Client: The target is a Xcc1710-like domain-containing protein from Pseudomonadota, possibly just one domain of it: MALQRTIDPRQKTFTAYGEGYVSVNSERFTQPVVVTPEQIFTDWPATDFASLTPAHFEYFLGLAPEVVLFGTGAKHTFPHPQLYRSLIEAGIAIEFMNTHAACRTYNILVAEDRKVVTAVLL

The starting design is a 66-residue minibinder: QEAREFSAKEDLEDAIKFYERRLKKLKSYDPDEKILAKQKEVEQRLLKLRARLKEELKAEEERARQ

Backbone model:
């Protein structure tokens, strides 16, 4: 499969959301995604809030973000801190919010040239 | 939530809430050089975002009157 997303030079921004999906640069995703200003990652294995594991949060370590914005789905929920202890120990900030708030916040932070990673559950 | 396009006003409002939460958290730590520098950065970002929101609200009011 071609590396189609890596040939799009445009900065990634969330352009829409709805029931069961988000759009990034007008491309719809119906699965959880991780978005950075440079790339969209669809290989993040998280599926829903109840099934989150420490490994899902360790995924973000390789991206070396200044901050992680984590959209928990339609409702704002707080995961147990043991799930994201690896980020705390690495000094990486993480904030939890409902998914559309995560998208909105990301759009501003990316325009401010911040090193932000946004992961969204649907 | 229904299908929606993102708007500058709503994006700014949520980003301001994010930075306000960040600032509150930073103020809860024992201060050191790094924490105080981060507080100042967040305060400066908040000032800019609040100014942008004020301009967006003013523009929205003008459109509504026309």
């Amino acid at each position: 499969m071609a590396l189609q997303r890596t040939i799009d030079p445009r900065q990634k921004t969330f352009t829409a959301y709805g029931e069961g999906y988000v759009s990034v640069n007008s491309e719809r995703f119906t699965q959880p995604v991780v978005v950075t200003p440079e790339q969209i990652f669809t290989d993040w294995p998280a599926t829903d809030f109840a099934s989150l594991t420490p490994a899902h949060f360790e995924y973000f370590l390789g991206l070396a973000p200044e901050v992680v914005l984590f959209g928990t789905g339609a409702k704002h929920t707080f995961p147990h801190p043991q799930l994201y202890r690896s980020l705390i120990e690495a000094g990486i900030a993480i904030e939890f919010m409902n998914t559309h708030a995560a998208c909105r916040t990301y759009n501003i932070l990316v325009a401010e040239d911040r090193k932000v990673v946004t992961a969204v559950l649907l | 939530q229904e299908a929606r396009e993102f708007s500058a006003k709503e994006d700014l409002e949520d980003a301001i809430k994010f930075y306000e939460r960040r600032l509150k958290k930073l103020k809860s730590y024992d201060p050191d050089e790094k924490i105080l520098a981060k507080q100042k950065e967040v305060e400066q970002r908040l000032l800019k975002l609040r100014a942008r929101l004020k301009e967006e609200l003013k523009a929205e009011e003008e459109r509504a009157r026309q």

How does it sit on the target?

Consultant: Every structure and binding outcome here is a computed prediction, not a measurement. The binder uses an opening loop and two helices. In the loop, R4 makes a backbone hydrogen bond with target Y17, while F6 lies against target residues 14 to 17, C103 and R104.

On the first helix, E10 and D14 form salt bridges with target R104, and D11, L12 and A15 gather around target I108. Binder F18 rests on a mostly nonpolar patch of target V67, L69, E95, T105 and L109. Beside it, Y19 hydrogen-bonds to target E112 and R114. From the second helix, R45 pairs with target E112 and L49 meets target I108.

Client: Taking that as the reference, what does E5R do?

Consultant: It is predicted to improve binding. This loop position only grazes target T15 as glutamate, and T15 and A16 as arginine, so its own contacts explain little. Elsewhere, binder F6 gains a backbone hydrogen bond with target T15, and binder D11 a hydrogen bond to target N107, suggesting an indirect benefit. This design becomes the reference.

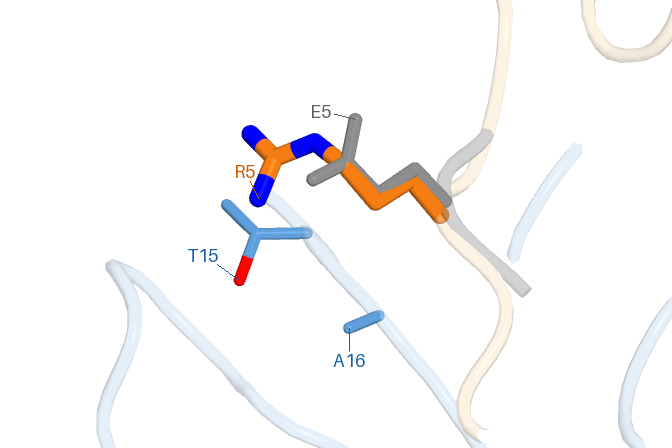
E5R beside target T15 and A16, with the old side chain gray, the new one orange and target residues blue. Dashes in these pictures mark polar contacts in a single prediction; the discussion ignores those that don't recur across predictions.

Client: What about D11A+F18M+L49A?

Consultant: That design is predicted to bind far worse. Alanine at 11 gives up the hydrogen bond to target N107, methionine at 18 trades target L69 for M97, and alanine at 49 no longer reaches target I108. The salt bridge from binder E10 to target R104 also goes. Thinner packing is a plausible cause, but no single mutation can be blamed. The reference stands.

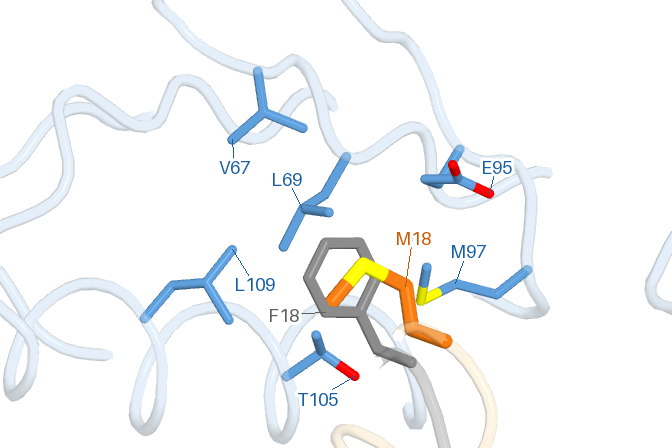
F18M with target V67, L69, E95, M97, T105 and L109.

Client: And Q1N+R4G+V42Y?

Consultant: The modelled interaction gets stronger. Binder N1 settles against target E19, which glutamine only brushes. Glycine at 4 loses arginine's packing against target Y17 but keeps the backbone hydrogen bond. On the second helix, Y42 just reaches target R114, whereas valine has no lasting contact. Binder F6 also picks up target H100. The credit can't be divided, and all three mutations enter the reference.

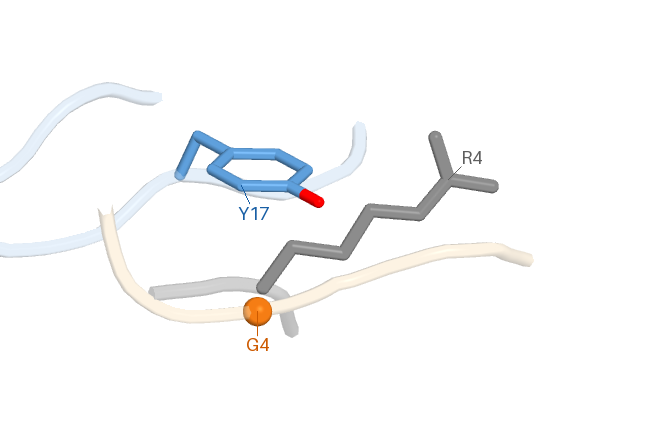
R4G next to target Y17.

Client: How does Y19W fare?

Consultant: It is expected to hurt badly. In the reference, this first-helix tyrosine lies against target L109 and E112 and hydrogen-bonds to E112 and R114. With tryptophan, the binder can't be placed reliably, so there are no new contacts to read. Presumably the larger ring, lacking a hydroxyl, suits that charged pair poorly. Y19 stays.

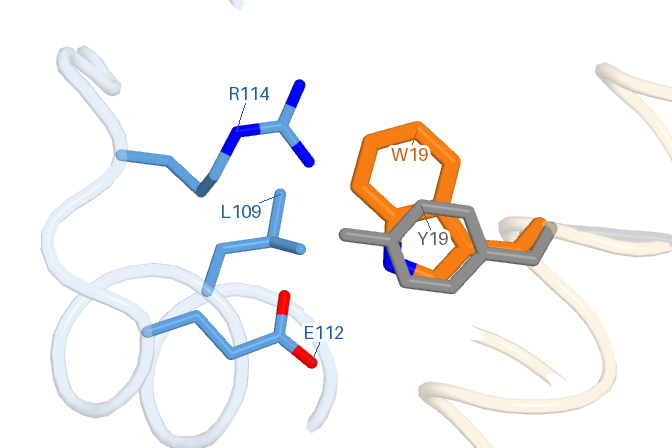
Y19W laid onto the earlier design's pose, with target L109, E112 and R114.

Client: What happens with A3G+F18E+K25M?

Consultant: The combination is predicted to destabilize the complex greatly, and it yields no trustworthy arrangement. In the reference, A3 skims target Y17, G18 and Y21, F18 covers the nonpolar patch, and K25 forms a salt bridge with target E95. Putting a carboxylate near the target's leucines and E95 looks costly, though the other mutations may contribute. None is kept.

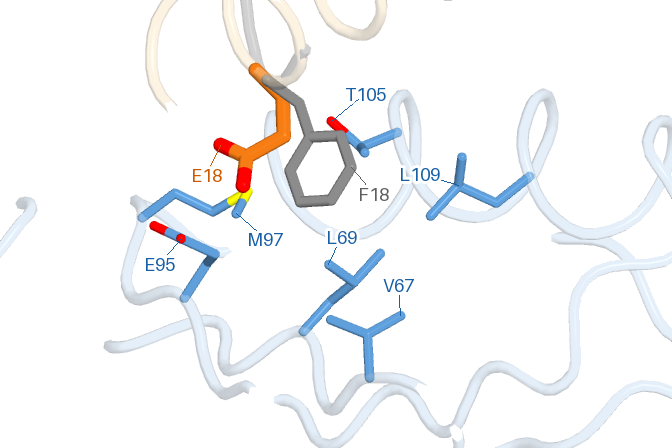
F18E superimposed on the earlier design's pose, with target V67, L69, E95, M97, T105 and L109.

Client: What does E2D do?

Consultant: Predicted binding is about the same. Either acid at this loop position touches target Y17, G18 and E19 only lightly, and aspartate adds a glancing contact with target H100. Little seems to depend on this side chain's length, and the reference keeps E2.

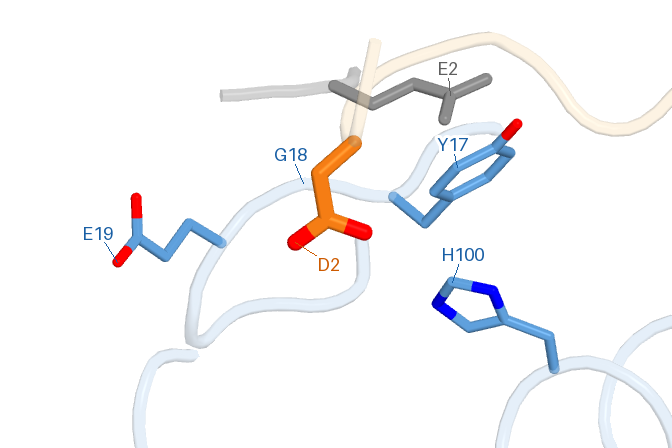
E2D near target Y17, G18, E19 and H100.

Client: And L49Q?

Consultant: The modelled interaction holds steady. Glutamine preserves this second-helix position's contact with target I108 and adds a hydrogen bond to target E112. That bond may simply offset the loss of a greasier side chain. L49 remains.

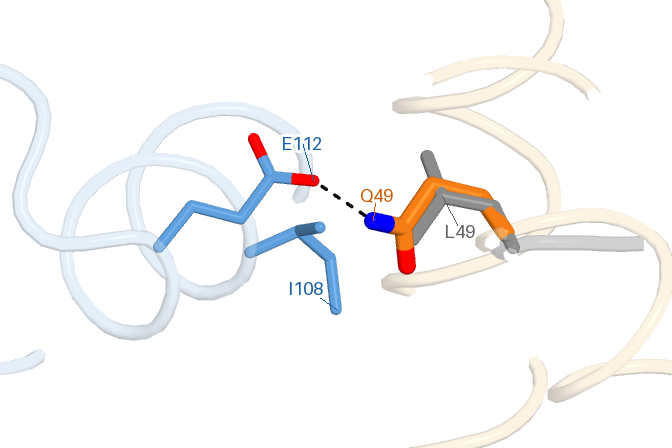
L49Q with target I108 and E112.

Client: How about D14Q+F18S+E41Q?

Consultant: It is predicted to impair binding severely. The mutations remove the charges behind two salt bridges, binder D14 to target R104 and binder E41 to target R114, and replace the ring at 18 with a small polar group. No dependable pose emerges, so these losses can't be weighed separately. The design is dropped.

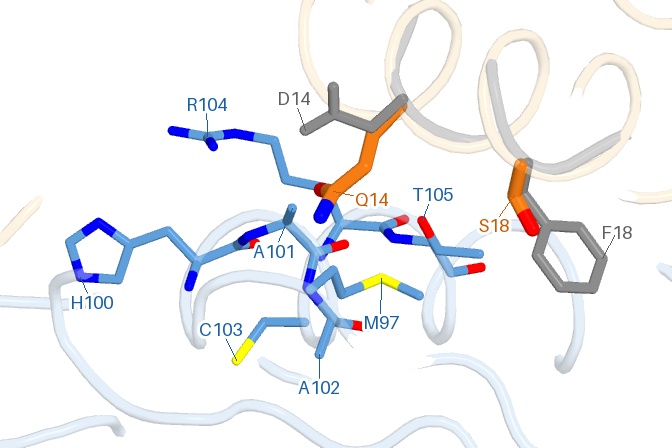
F18S and D14Q laid onto the earlier design's pose, near target M97, A101, R104 and T105.

Client: What about F18L?

Consultant: This design is predicted to bind far worse. Phenylalanine spans target V67, L69, E95, T105 and L109, while the leucine variant has no reliable placement. Since leucine is also hydrophobic and nothing else changes, the patch probably needs the reach and flat face of an aromatic ring. The reference is unchanged.

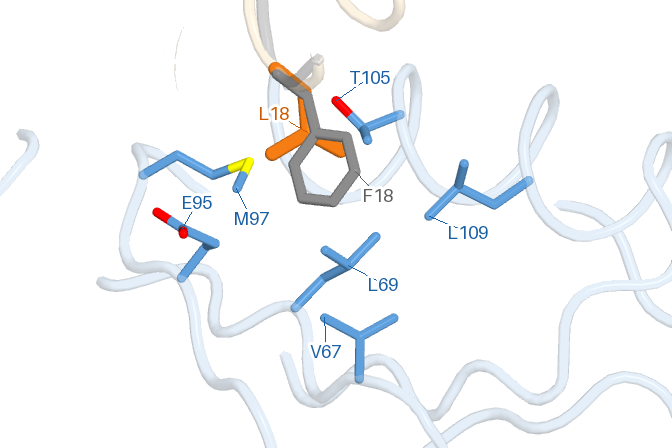
F18L overlaid on the earlier design's pose, with target V67, L69, E95, M97, T105 and L109.

Client: What comes of G4P?

Consultant: It is expected neither to help nor to hurt. Proline, which has no backbone NH, loses glycine's hydrogen bond with target Y17 and leans on that residue instead. Hydrogen bonds to target T15 and N107 also go, while binder K38 gains a salt bridge with target E66. The changes may roughly cancel, and G4 stays.

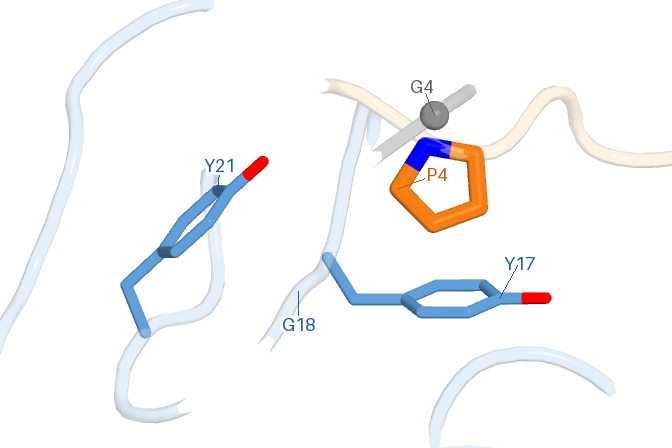
G4P beside target Y17, G18 and Y21.

Client: And D11S?

Consultant: Predicted binding hardly moves. On the first helix, aspartate touches target R104, N107 and I108 and hydrogen-bonds to N107; serine retains only I108. Binder E10 loses its salt bridge with target R104, while binder K38 and Y42 gain polar contacts with target E66. The N107 bond thus appears dispensable, though the reference keeps D11.

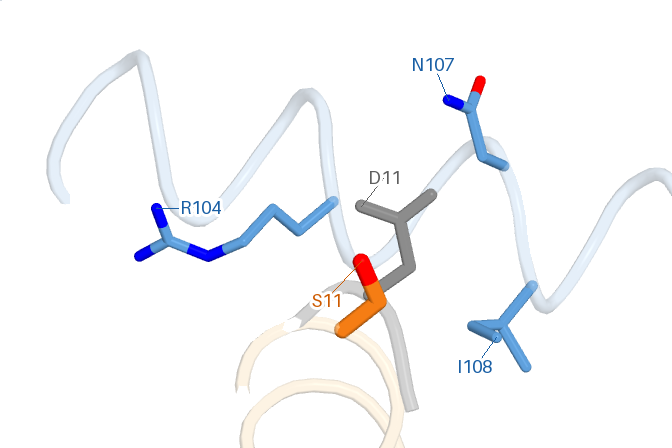
D11S with target R104, N107 and I108.

Client: What does D14N do?

Consultant: The modelled interaction gets much weaker. Asparagine is nearly the same size and still sits against target A101 and R104, but being neutral it loses the salt bridge to R104. Binder D11 pairs with that arginine instead and leaves target N107, and the backbone bond to target T15 disappears. The likely lesson is that the negative charge matters at this exact position, and a nearby acid can't stand in. D14 is retained.

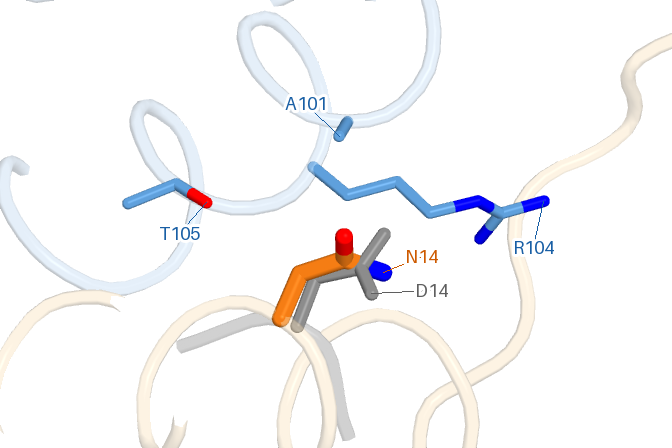
D14N facing target A101, R104 and T105.

Client: How does N1Y+L12F+R45H fare?

Consultant: It is predicted to impair binding. Tyrosine at 1 reaches target G18 as well as E19, and phenylalanine at 12 meets target I108 as leucine does. Histidine at 45 hydrogen-bonds to target R114 but gives up arginine's salt bridge with target E112. That loss may matter, as may the vanished hydrogen bonds to target T15 and N107, but no mutation is isolated. All three are set aside.

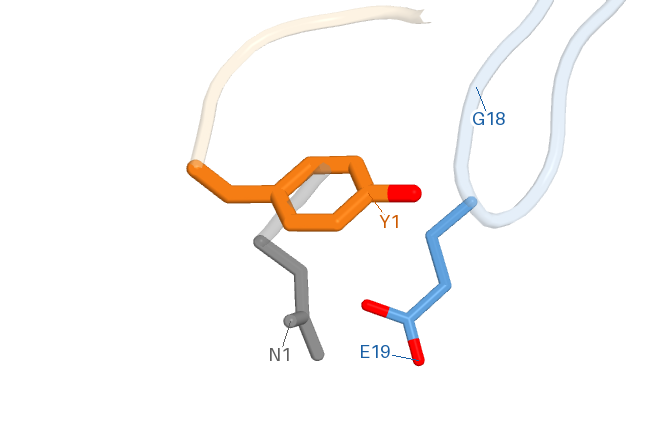
N1Y next to target G18 and E19.

Client: What about A3V?

Consultant: The design is predicted to bind about as well as the reference. Alanine in this loop position grazes target Y17, G18 and Y21, whereas valine rests more firmly on G18. That small extra contact apparently adds little, and it isn't carried forward.

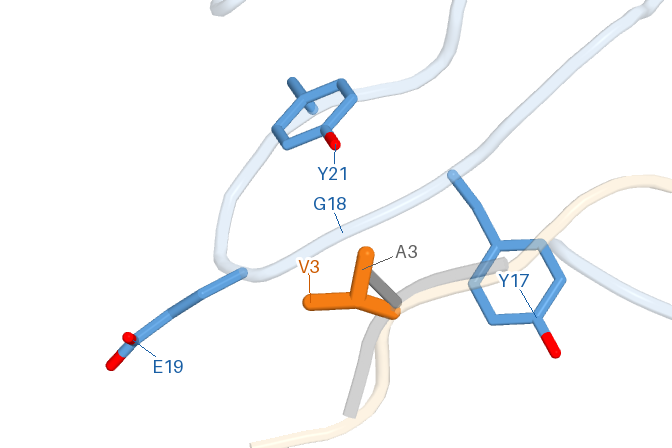
A3V with target Y17, G18, E19 and Y21.

Client: And A3L?

Consultant: The predicted stability of the complex is essentially unchanged. Leucine turns alanine's light touches into packing against target Y17 and G18, with a backbone hydrogen bond to Y17. The contacts don't explain why this brings no gain. A3 stays.

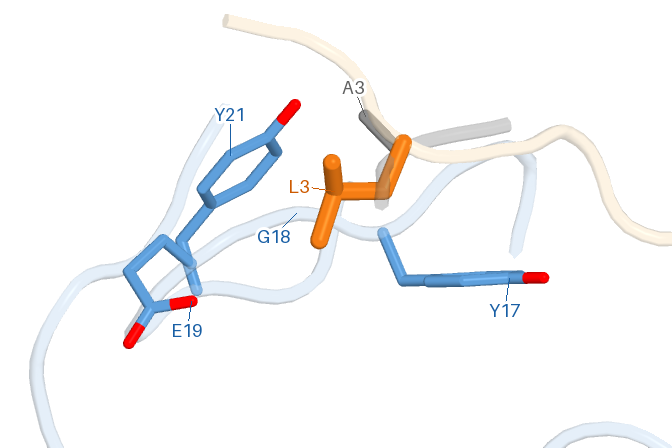
A3L alongside target Y17, G18, E19 and Y21.

Client: What happens with F6W+R21M+E41D?

Consultant: Modelled binding comes out level with the reference. Tryptophan at 6 keeps target F14 and Y17 and reaches N107, but loses phenylalanine's other contacts, including the backbone bond with target T15. Methionine at 21 lies against target E95, which arginine only brushes. Aspartate at 41 behaves like glutamate, pairing with target R114 near the like-charged E66. Binder E10 loses its salt bridge and K38 gains one, so opposing effects may be hidden. The reference stands.

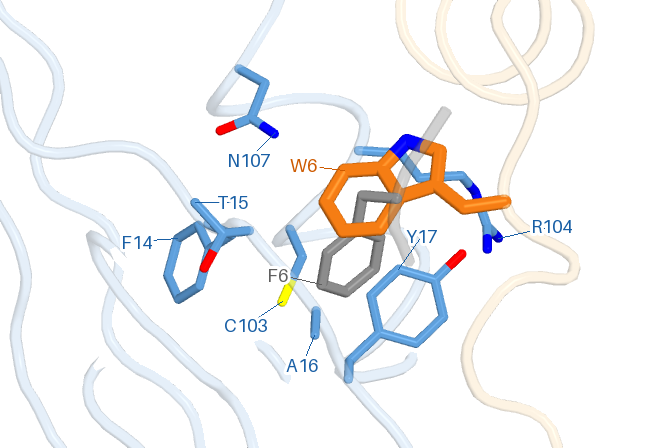
F6W among target F14, T15, A16, Y17, C103, R104 and N107.

Client: What does F18Y do?

Consultant: It is predicted to stabilize the complex. Tyrosine keeps an aromatic ring against target L69, E95, T105 and L109, though the V67 contact drops away. Elsewhere, binder Y42 now lies against target R114 and hydrogen-bonds to it, and binder E10 adds packing with target R104. The new hydroxyl shows no hydrogen bond to the target, so the reason for the gain is uncertain. This design becomes the reference.

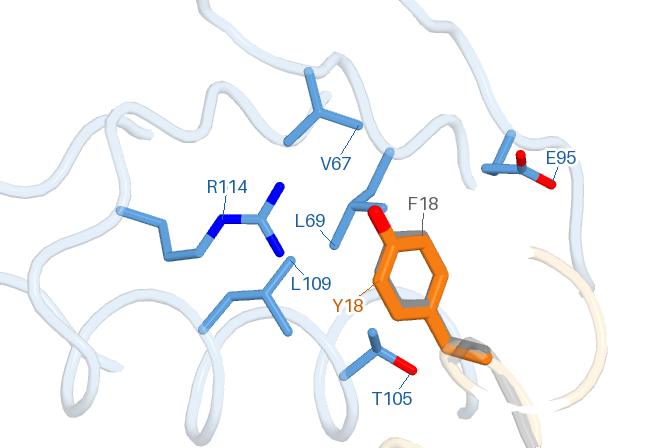
F18Y with target V67, L69, E95, T105, L109 and R114.

Client: Which design is best overall?

Consultant: The one carrying Q1N+R4G+E5R+F18Y+V42Y, which is predicted to bind far better than the start and has a confidently modelled interface: NEAGRFSAKEDLEDAIKYYERRLKKLKSYDPDEKILAKQKEYEQRLLKLRARLKEELKAEEERARQ

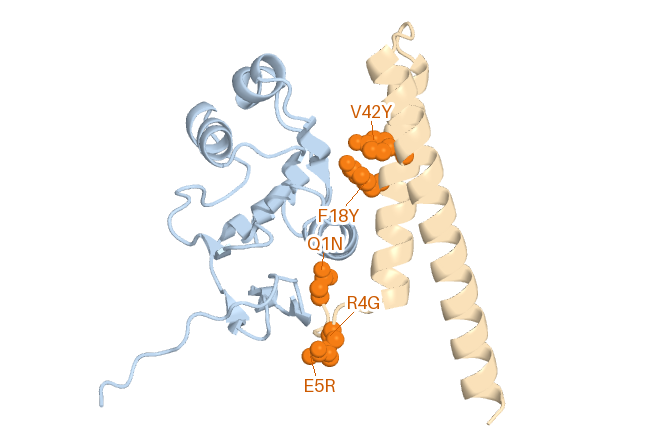
The whole final complex, with the target pale blue, the binder pale orange and side chains that differ from the start as orange spheres.

Client: So what does this target want from a binder?

Consultant: The predictions favor three features on the binder's first helix: an aspartate at 14 to pair with target R104, an aromatic ring at 18, preferably tyrosine, over target L69, T105 and L109, and a tyrosine at 19 to bond with target E112 and R114. Around them, the favored design runs its loop backbone along target T15 and Y17, with arginine at 5 and an aromatic residue at 6. Its Y42 and R45 meet target R114 and E112, though neither is tested alone.

Binder positions 2, 3, 4, 11 and 49 tolerate the single mutations tried, and extra contacts there bring no predicted gain. The predictions argue against neutralizing 14, putting tryptophan at 19, or giving up the ring at 18, even for another hydrophobic side chain.